The starting design is a nanobody that lies against a largely helical surface of a transglycosylase SLT domain-containing protein from Betaproteobacteria. All structures and outcomes here are computed predictions, and real binding may differ.

Target sequence: MQAASHYSIPAELLVAIVRQEGGQVGKVYPRSHGTYFGPYQISDKWLSTFAKWGYDAKVLTHNACANVYAGAYVLAYYKAREPNWQRAIARYNVGSLDTPDRVDAGTRYARKVIGHWWNIYTKWTASANGK

Starting nanobody: QVQLQESGGGLVQAGGSLRLSCAASGRTYSIDFMGWFRQAPGTEREFVAAIDWDTGVSYYADSVKGRFTISIDKAKNTVYLQMNSLKPEDTAVYYCAAMVVSRSGQATAYWGQGTQVTVSS

The predicted pose of the binder on its target:
């Protein structure tokens, strides 16, 4: 997975995030707290950042490759600012860990993603080595 | 690189308890997660539990929630799996695992040799 390699993110973790997010190419997800785009459910809060790359809302919604790269960038952004993967994954979902409610919600999300991560890693390794 | 050695497996009656241990050696400061997997004959290896080496936050498969507890003793470089209320379907070889994520983003798991747990009805 080229996006994972580019941002130094484990490929299996990046797959685990999209599995948990469940978004689709071509879909926009309006929510009470903002609008989210495509498979990785990229928040509109990142639009000013991605505009510098030519990634507007239309690109993030309809271009699968751009959406994956944006997701990997967001995770890498939080990993650079957090001491471990659990907190970086939590912030992917909740943005900040500055309140007990966000810590709780982020931790629940991270637990699900890390479970997916181990399962994907195990199945991927078993397939590569044969059963 | 990290070397892992499991212990604590054995035969136990349904409803009983066992405690598994896994001693890690080598580059243990680089570990991101420790975990337990299990594999019964004729099945794929399945995730049981993991723990974040730094934070102590634990993660469990649904099938073991409320019955199994994972914990660490960082001073001893050891992870434990306390297994309570054991059922015959818990019968498997239990593998300790350590996951290390390199600076380049490569995830690598290191595995122990496994320890047999057998739960009789």
């Amino acid at each position: 997975m080229q996006a994972a390699s580019h941002y130094s993110i484990p490929a299996e973790l990046l797959v685990a995030i999209v599995r948990q997010e469940g978004g689709q190419v071509g879909k926009v997800y309006p929510r009470s707290h903002g609008t989210y785009f495509g498979p990785y459910q990229i928040s509109d809060k990142w639009l000013s950042t991605f505009a510098k790359w030519g990634y507007d809302a239309k690109v993030l919604t309809h271009n699968a490759c751009a959406n994956v790269y944006a997701g990997a960038y967001v995770l890498a952004y939080y990993k650079a600012r957090e001491p471990n993967w659990q907190r970086a994954i939590a912030r992917y979902n909740v943005g900040s860990l500055d309140t007990p409610d966000r810590v709780d919600a982020g931790t629940r999300y991270a637990r699900k993603v890390i479970g997916h991560w181990w399962n994907i890693y195990t199945k991927w390794t078993a397939s590569a080595n044969g059963k | 690189q990290v070397q892992l050695q499991e212990s604590g497996g054995g035969l136990v009656q349904a409803g009983g308890s066992l405690r598994l241990s896994c001693a890690a050696s080598g580059r243990t400061y680089s570990i991101d997660f420790m975990g337990w997997f299990r594999q019964a004959p004729g099945t794929e290896r399945e995730f049981v539990a993991a723990i974040d080496w730094d934070t102590g936050v634990s993660y469990y498969a649904d099938s073991v929630k409320g019955r199994f507890t994972i914990s660490i003793d960082k001073a001893k470089n050891t992870v434990y799996l306390q297994m309570n209320s054991l059922k015959p379907e818990d019968t498997a070889v239990y593998y300790c695992a350590a996951m290390v994520v390199s600076r380049s983003g490569q995830a690598t798991a290191y595995w122990g040799q496994g320890t047999q747990v057998t739960v009789s009805s």

Residues are numbered sequentially along each chain, not by an antibody scheme. The binder's F33 (CDR1), F37 and F47 (framework), A50 (CDR2), and A97 and M99 (CDR3) gather around the target's W118. On one side, the binder's S58 and Y59 meet the target's R111, with Y59 also against I114. On the other, CDR3 residues V101, A107 and A109 spread across the target's P10, W85, W117 and Y121.

Trial 1 combines F33W and A107T. The binder's F33 packs against the target's I114, W117 and W118, and its A107 against P10 and Y121. By the score, the pair is inferior to the starting design. W33 adds the target's W85, and the binder's T55 gains a hydrogen bond to Q86, but T107 loses P10. Either larger side chain may fit less comfortably, and their effects cannot be separated.

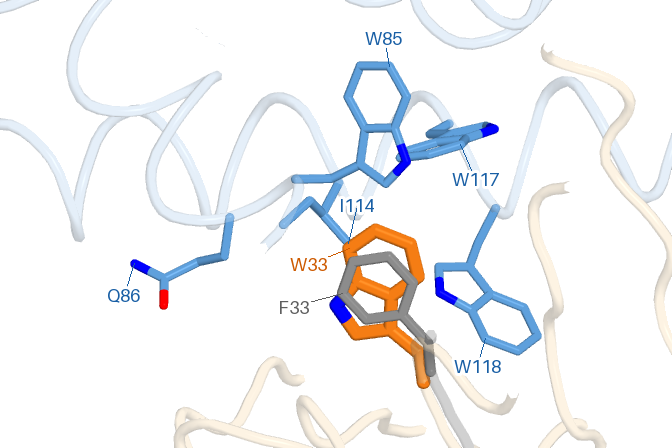
F33W beside the target's W85, I114, W117 and W118, with the old side chain gray, the new one orange and target residues blue. Only one of the repeated predictions is pictured each time, with dashes for its possible hydrogen bonds; the text follows the consensus of the predictions, so the two can differ.

Trial 2 makes S104G, at a CDR3 serine that only grazes the target's S8. The score is essentially unchanged, and the starting design remains the current lead. Glycine grazes S8 too, so the serine side chain seems to contribute little.

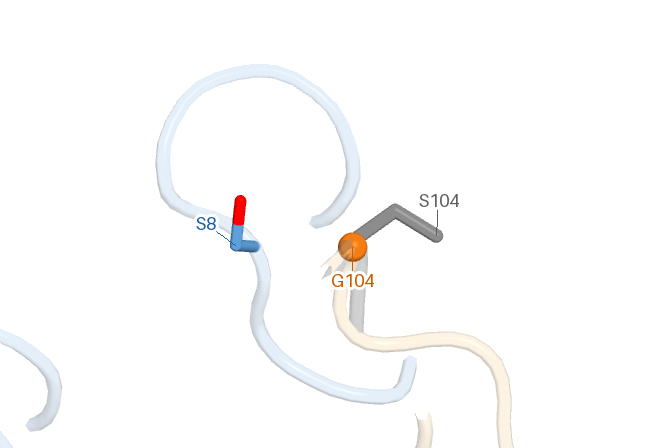
S104G near the target's S8.

Trial 3 tests G105L next door, where the binder's glycine lightly brushes the target's S8, I9 and P10. The variant is far inferior by the score, and no reliable pose emerges. There may be no room for leucine, or the loop may need a backbone shape that glycine adopts more easily.

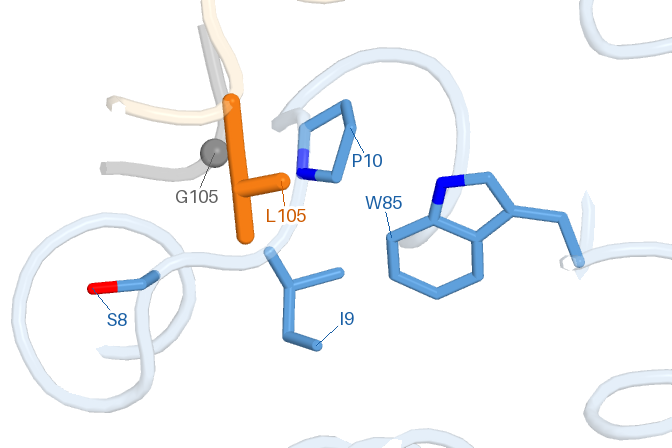
G105L with the target's S8, I9, P10 and W85.

Trial 4 pairs D54N with V57G in CDR2. D54 skims the target's P83 and N84, and V57 skims Q86, T107 and R111. The result is inferior to the current lead. N54 has no consistent contact, and G57 retains only a faint one with Q86. The binder's T55 and Y59 gain hydrogen bonds to Q86 and its R45 reaches T122, but these may not compensate for a looser CDR2 loop.

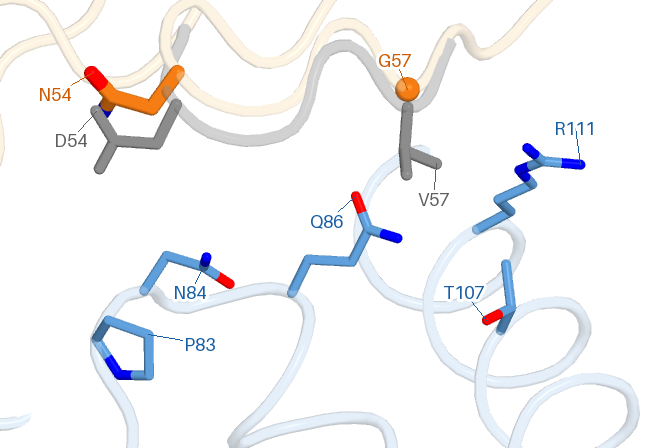
D54N and V57G with the target's P83, N84, Q86, T107 and R111.

Trial 5 makes F33V, replacing the ring that lies against the target's I114, W117 and W118. The score rates it inferior. Valine reaches only W118, and the binder's Y59 also loses I114. The binder's D32, D52 and D54 pick up the target's W85, Q86 and N84 respectively, but the shorter side chain probably leaves the hydrophobic center underfilled.

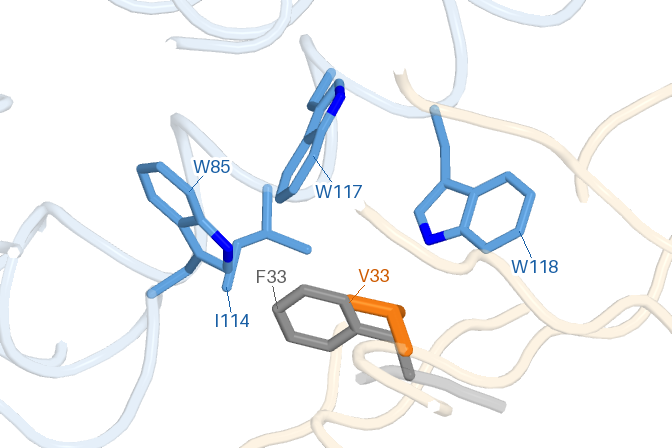
F33V with the target's W85, I114, W117 and W118.

Trial 6 tries F33Y, adding a hydroxyl to that same ring. This design is far inferior and cannot be placed on the target with confidence. The hydroxyl may be buried without a hydrogen-bond partner. With tryptophan and valine also faring poorly, the site appears selective for both shape and nonpolar character.

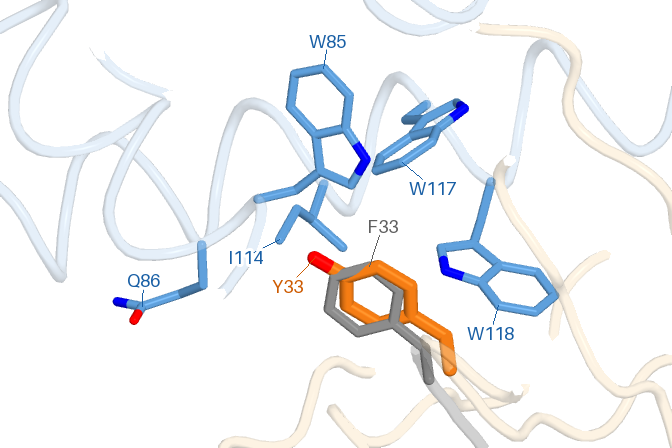
F33Y with the target's W85, I114, W117 and W118.

Trial 7 introduces T55V, where the CDR2 threonine is in marginal contact with the target's N84 and Q86. The variant scores level with the current lead and is not kept. Valine, similar in shape but nonpolar, packs against Q86, which suggests that this edge tolerates either chemistry.

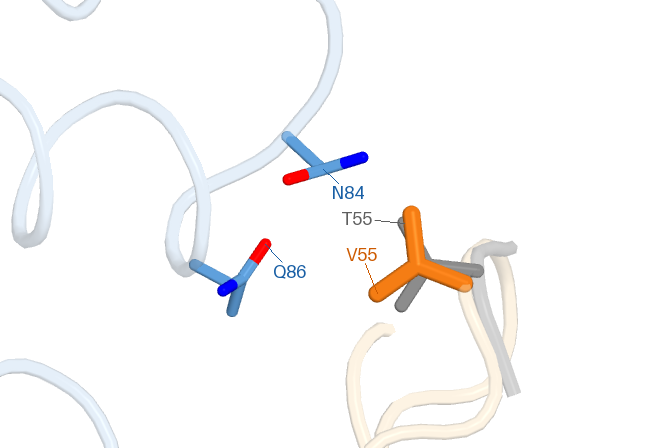
T55V beside the target's N84 and Q86.

Trial 8 makes Y59S, replacing a CDR2 tyrosine that rests on the target's R111 and I114. It is far superior by the score and becomes the current lead. S59 hydrogen-bonds to the backbone of R111, while the binder's D32, D52 and D54 settle against W85, Q86 and N84. Removing the bulky ring probably lets the nanobody sit closer to the helix. Those three added contacts also appeared with F33V, so they are unlikely to be the whole explanation.

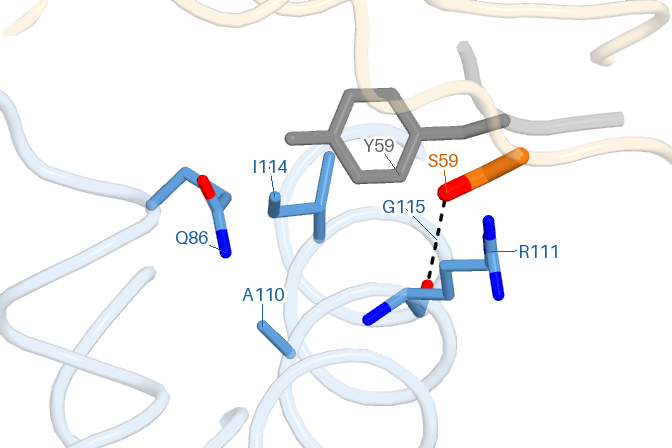
Y59S with the target's Q86, R111, I114 and G115.

Trial 9 adds D52Y and A109W to this lead. The binder's D52 lies against the target's Q86, while A109 packs on Y121 and hydrogen-bonds to it through the backbone. Together they prove inferior. Y52 adds N84 and a hydrogen bond to the W85 backbone, W109 adds W118, and the binder's S59 bonds to the G115 backbone. However, the backbone bond at 109 disappears, the binder's D32 and F33 lose W85, and T55 loses its bond to Q86. The large rings may make their contacts at their neighbors' expense.

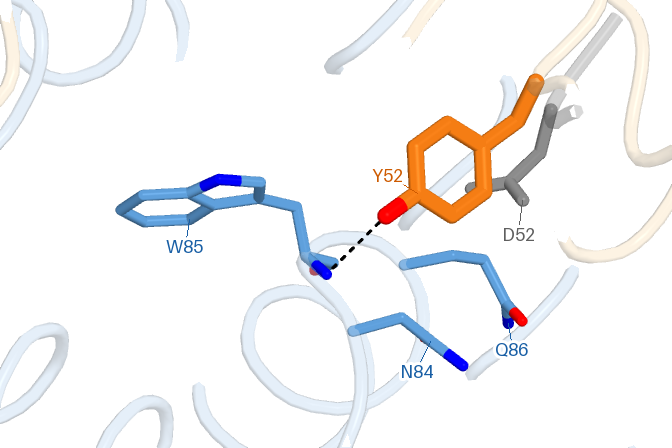
D52Y with the target's N84, W85 and Q86.

Trial 10 combines F33K and A97W. The binder's F33 now touches the target's W85, I114, W117 and W118, and A97 sits against W118. The score puts this variant far below the current lead, with no dependable pose. A charge among hydrophobic residues or a large ring in an alanine-sized space could each be responsible.

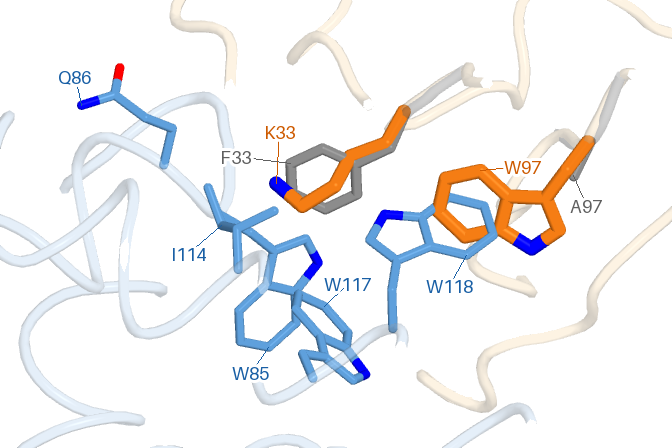
F33K and A97W, laid onto the earlier design's pose, with the target's W85, I114, W117 and W118.

Trial 11 repeats S104G on the lead carrying Y59S, where the serine still just reaches the target's S8. The score hardly moves, and the lead stands. Glycine keeps that faint contact, and the binder's D32 loses W85 at no apparent cost.

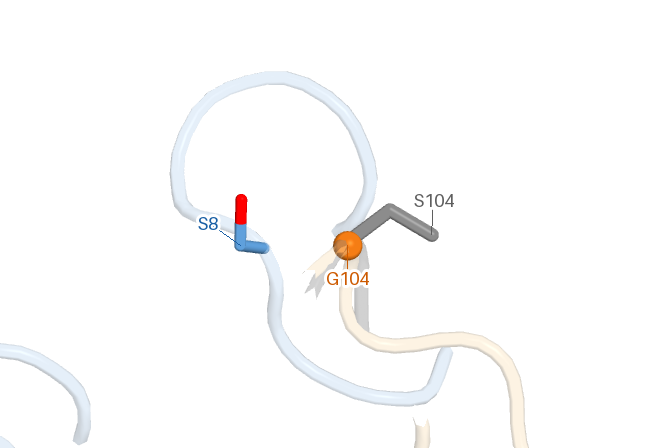
S104G and the target's S8.

Trial 12 makes S58T and S59A. The binder's S58 bonds to the target's R111 through its own backbone, and S59 bonds to the backbone of R111. The pair is neither superior nor inferior, and is not carried forward. T58 keeps its bond, while A59 trades its bond for packing against R111 and I114. Small size therefore seems to matter more at 59 than the hydroxyl does.

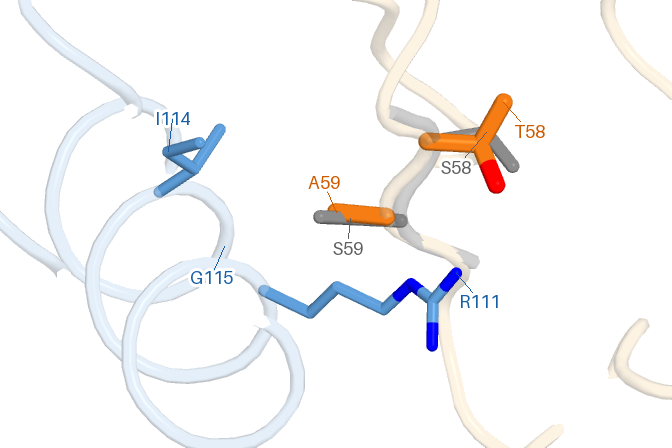
S58T and S59A with the target's R111, I114 and G115.

Trial 13 tests D52S, at the CDR2 aspartate lying against the target's Q86. The score finds it superior, making it the current lead alongside the retained Y59S. Serine still packs on Q86, and the binder's D32 loses W85, so the contacts do not explain the gain. A small neutral residue may be easier to bury here than a carboxylate.

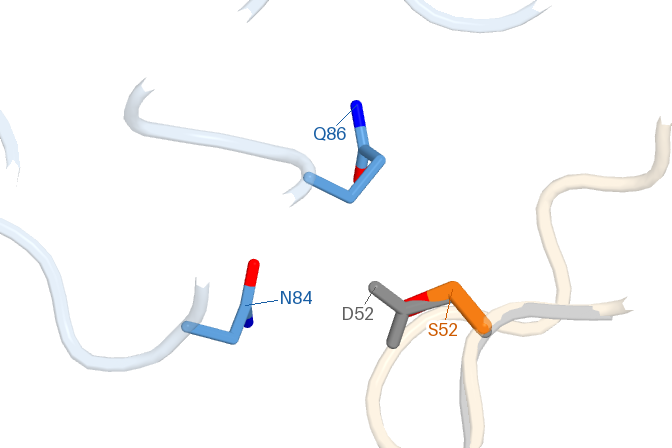
D52S with the target's N84 and Q86.

Trial 14 pairs S59E with M99I. The binder's S59 bonds to the target's R111 backbone, and M99 spans W117, W118 and Y121. This combination is inferior by the score. E59 forms a salt bridge with R111 in place of the backbone bond, and I99 no longer reaches W117. The binder's A107 gains a backbone bond to Y121, while its W111 loses T122. Renewed bulk at 59 or the shorter reach at 99 may outweigh the salt bridge.

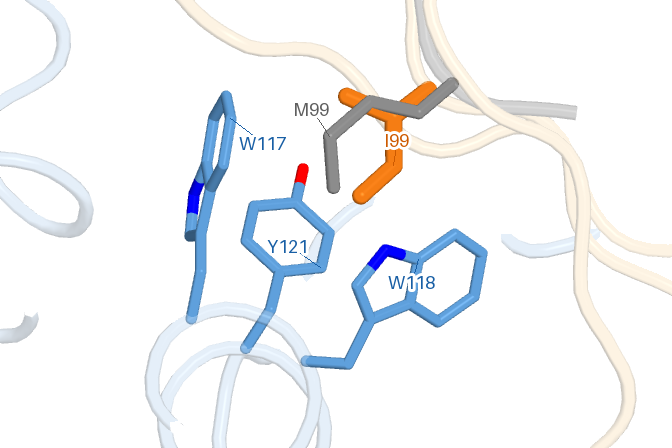
M99I with the target's W117, W118 and Y121.

Trial 15 takes S58T alone, at the serine whose backbone bonds to the target's R111. It ties with the current lead, which stays. Threonine preserves the bond, as expected for an interaction made by the main chain.

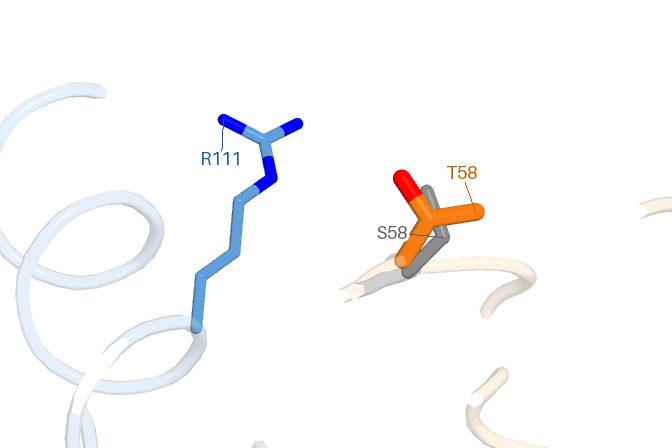
S58T beside the target's R111.

Trial 16 makes A97M and M99F in CDR3. A97 touches the target's W118, and M99 touches W117, W118 and Y121. The outcome is far inferior, with no trustworthy pose. Both substitutions add bulk around W118, so crowding is plausible, although neither is tested alone.

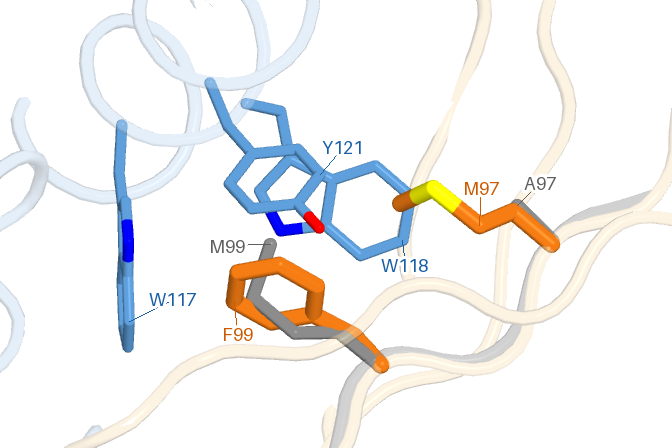
A97M and M99F with the target's W117, W118 and Y121.

Trial 17 combines Q106R and A109L. The binder's Q106 has no stable target contact, while A109 packs on the target's Y121 and bonds to it through the backbone. The pair is superior by the score, and both are carried forward. R106 makes no stable contact either, and L109 packs on Y121 without the backbone bond. The binder's F37 gains Y121, D32 regains W85, and S58 adds a hydrogen bond to R111, while its A107 loses Y121 and its W111 loses T122. Leucine may suit the aromatic surface, but a contribution from arginine cannot be excluded.

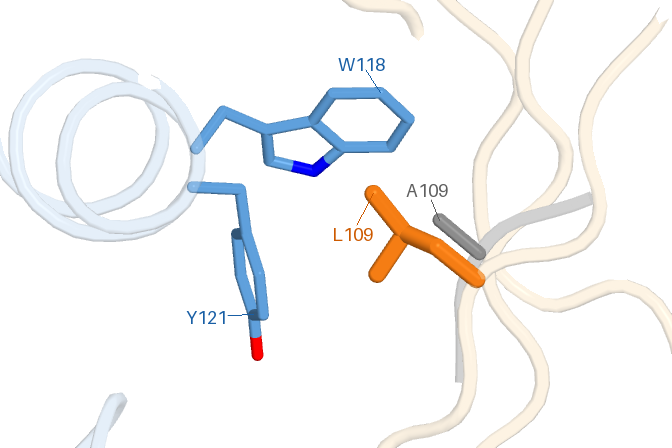
A109L with the target's W118 and Y121.

The best design overall carries D52S, Y59S, Q106R and A109L. It is far superior to the start by the score, and its interface is predicted with confidence.

Final nanobody: QVQLQESGGGLVQAGGSLRLSCAASGRTYSIDFMGWFRQAPGTEREFVAAISWDTGVSSYADSVKGRFTISIDKAKNTVYLQMNSLKPEDTAVYYCAAMVVSRSGRATLYWGQGTQVTVSS

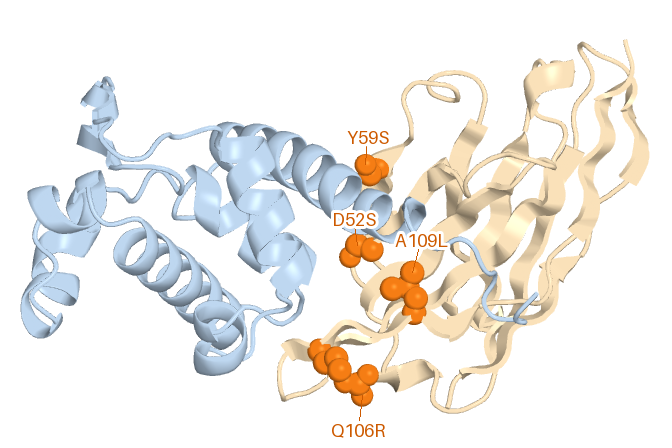
The whole final complex, with the target pale blue, the binder pale orange and the side chains that differ from the start as orange spheres.

For this target, the predictions favor a close, nonpolar fit around its W118 and the neighboring I114, W117 and Y121. On the binder, that means phenylalanine at 33, alanine at 97 and methionine at 99, supported by F37, F47, A50 and V101, which were never varied. Leucine at 109 suits the target's Y121, at least in the company of R106. CDR2 does best with small, neutral residues: serine at 52 against the target's Q86, and serine or alanine at 59 against the helix bearing R111. Binder positions 55, 58 and 104 tolerate the conservative changes tried.

The predictions disfavor replacing the binder's F33, putting leucine in place of G105, or keeping a bulky ring at 59. Variants that enlarge 97 also fare badly, though each carries a second substitution. New hydrogen bonds and a salt bridge appear in several inferior designs, so such additions are best judged by whether the surrounding packing survives.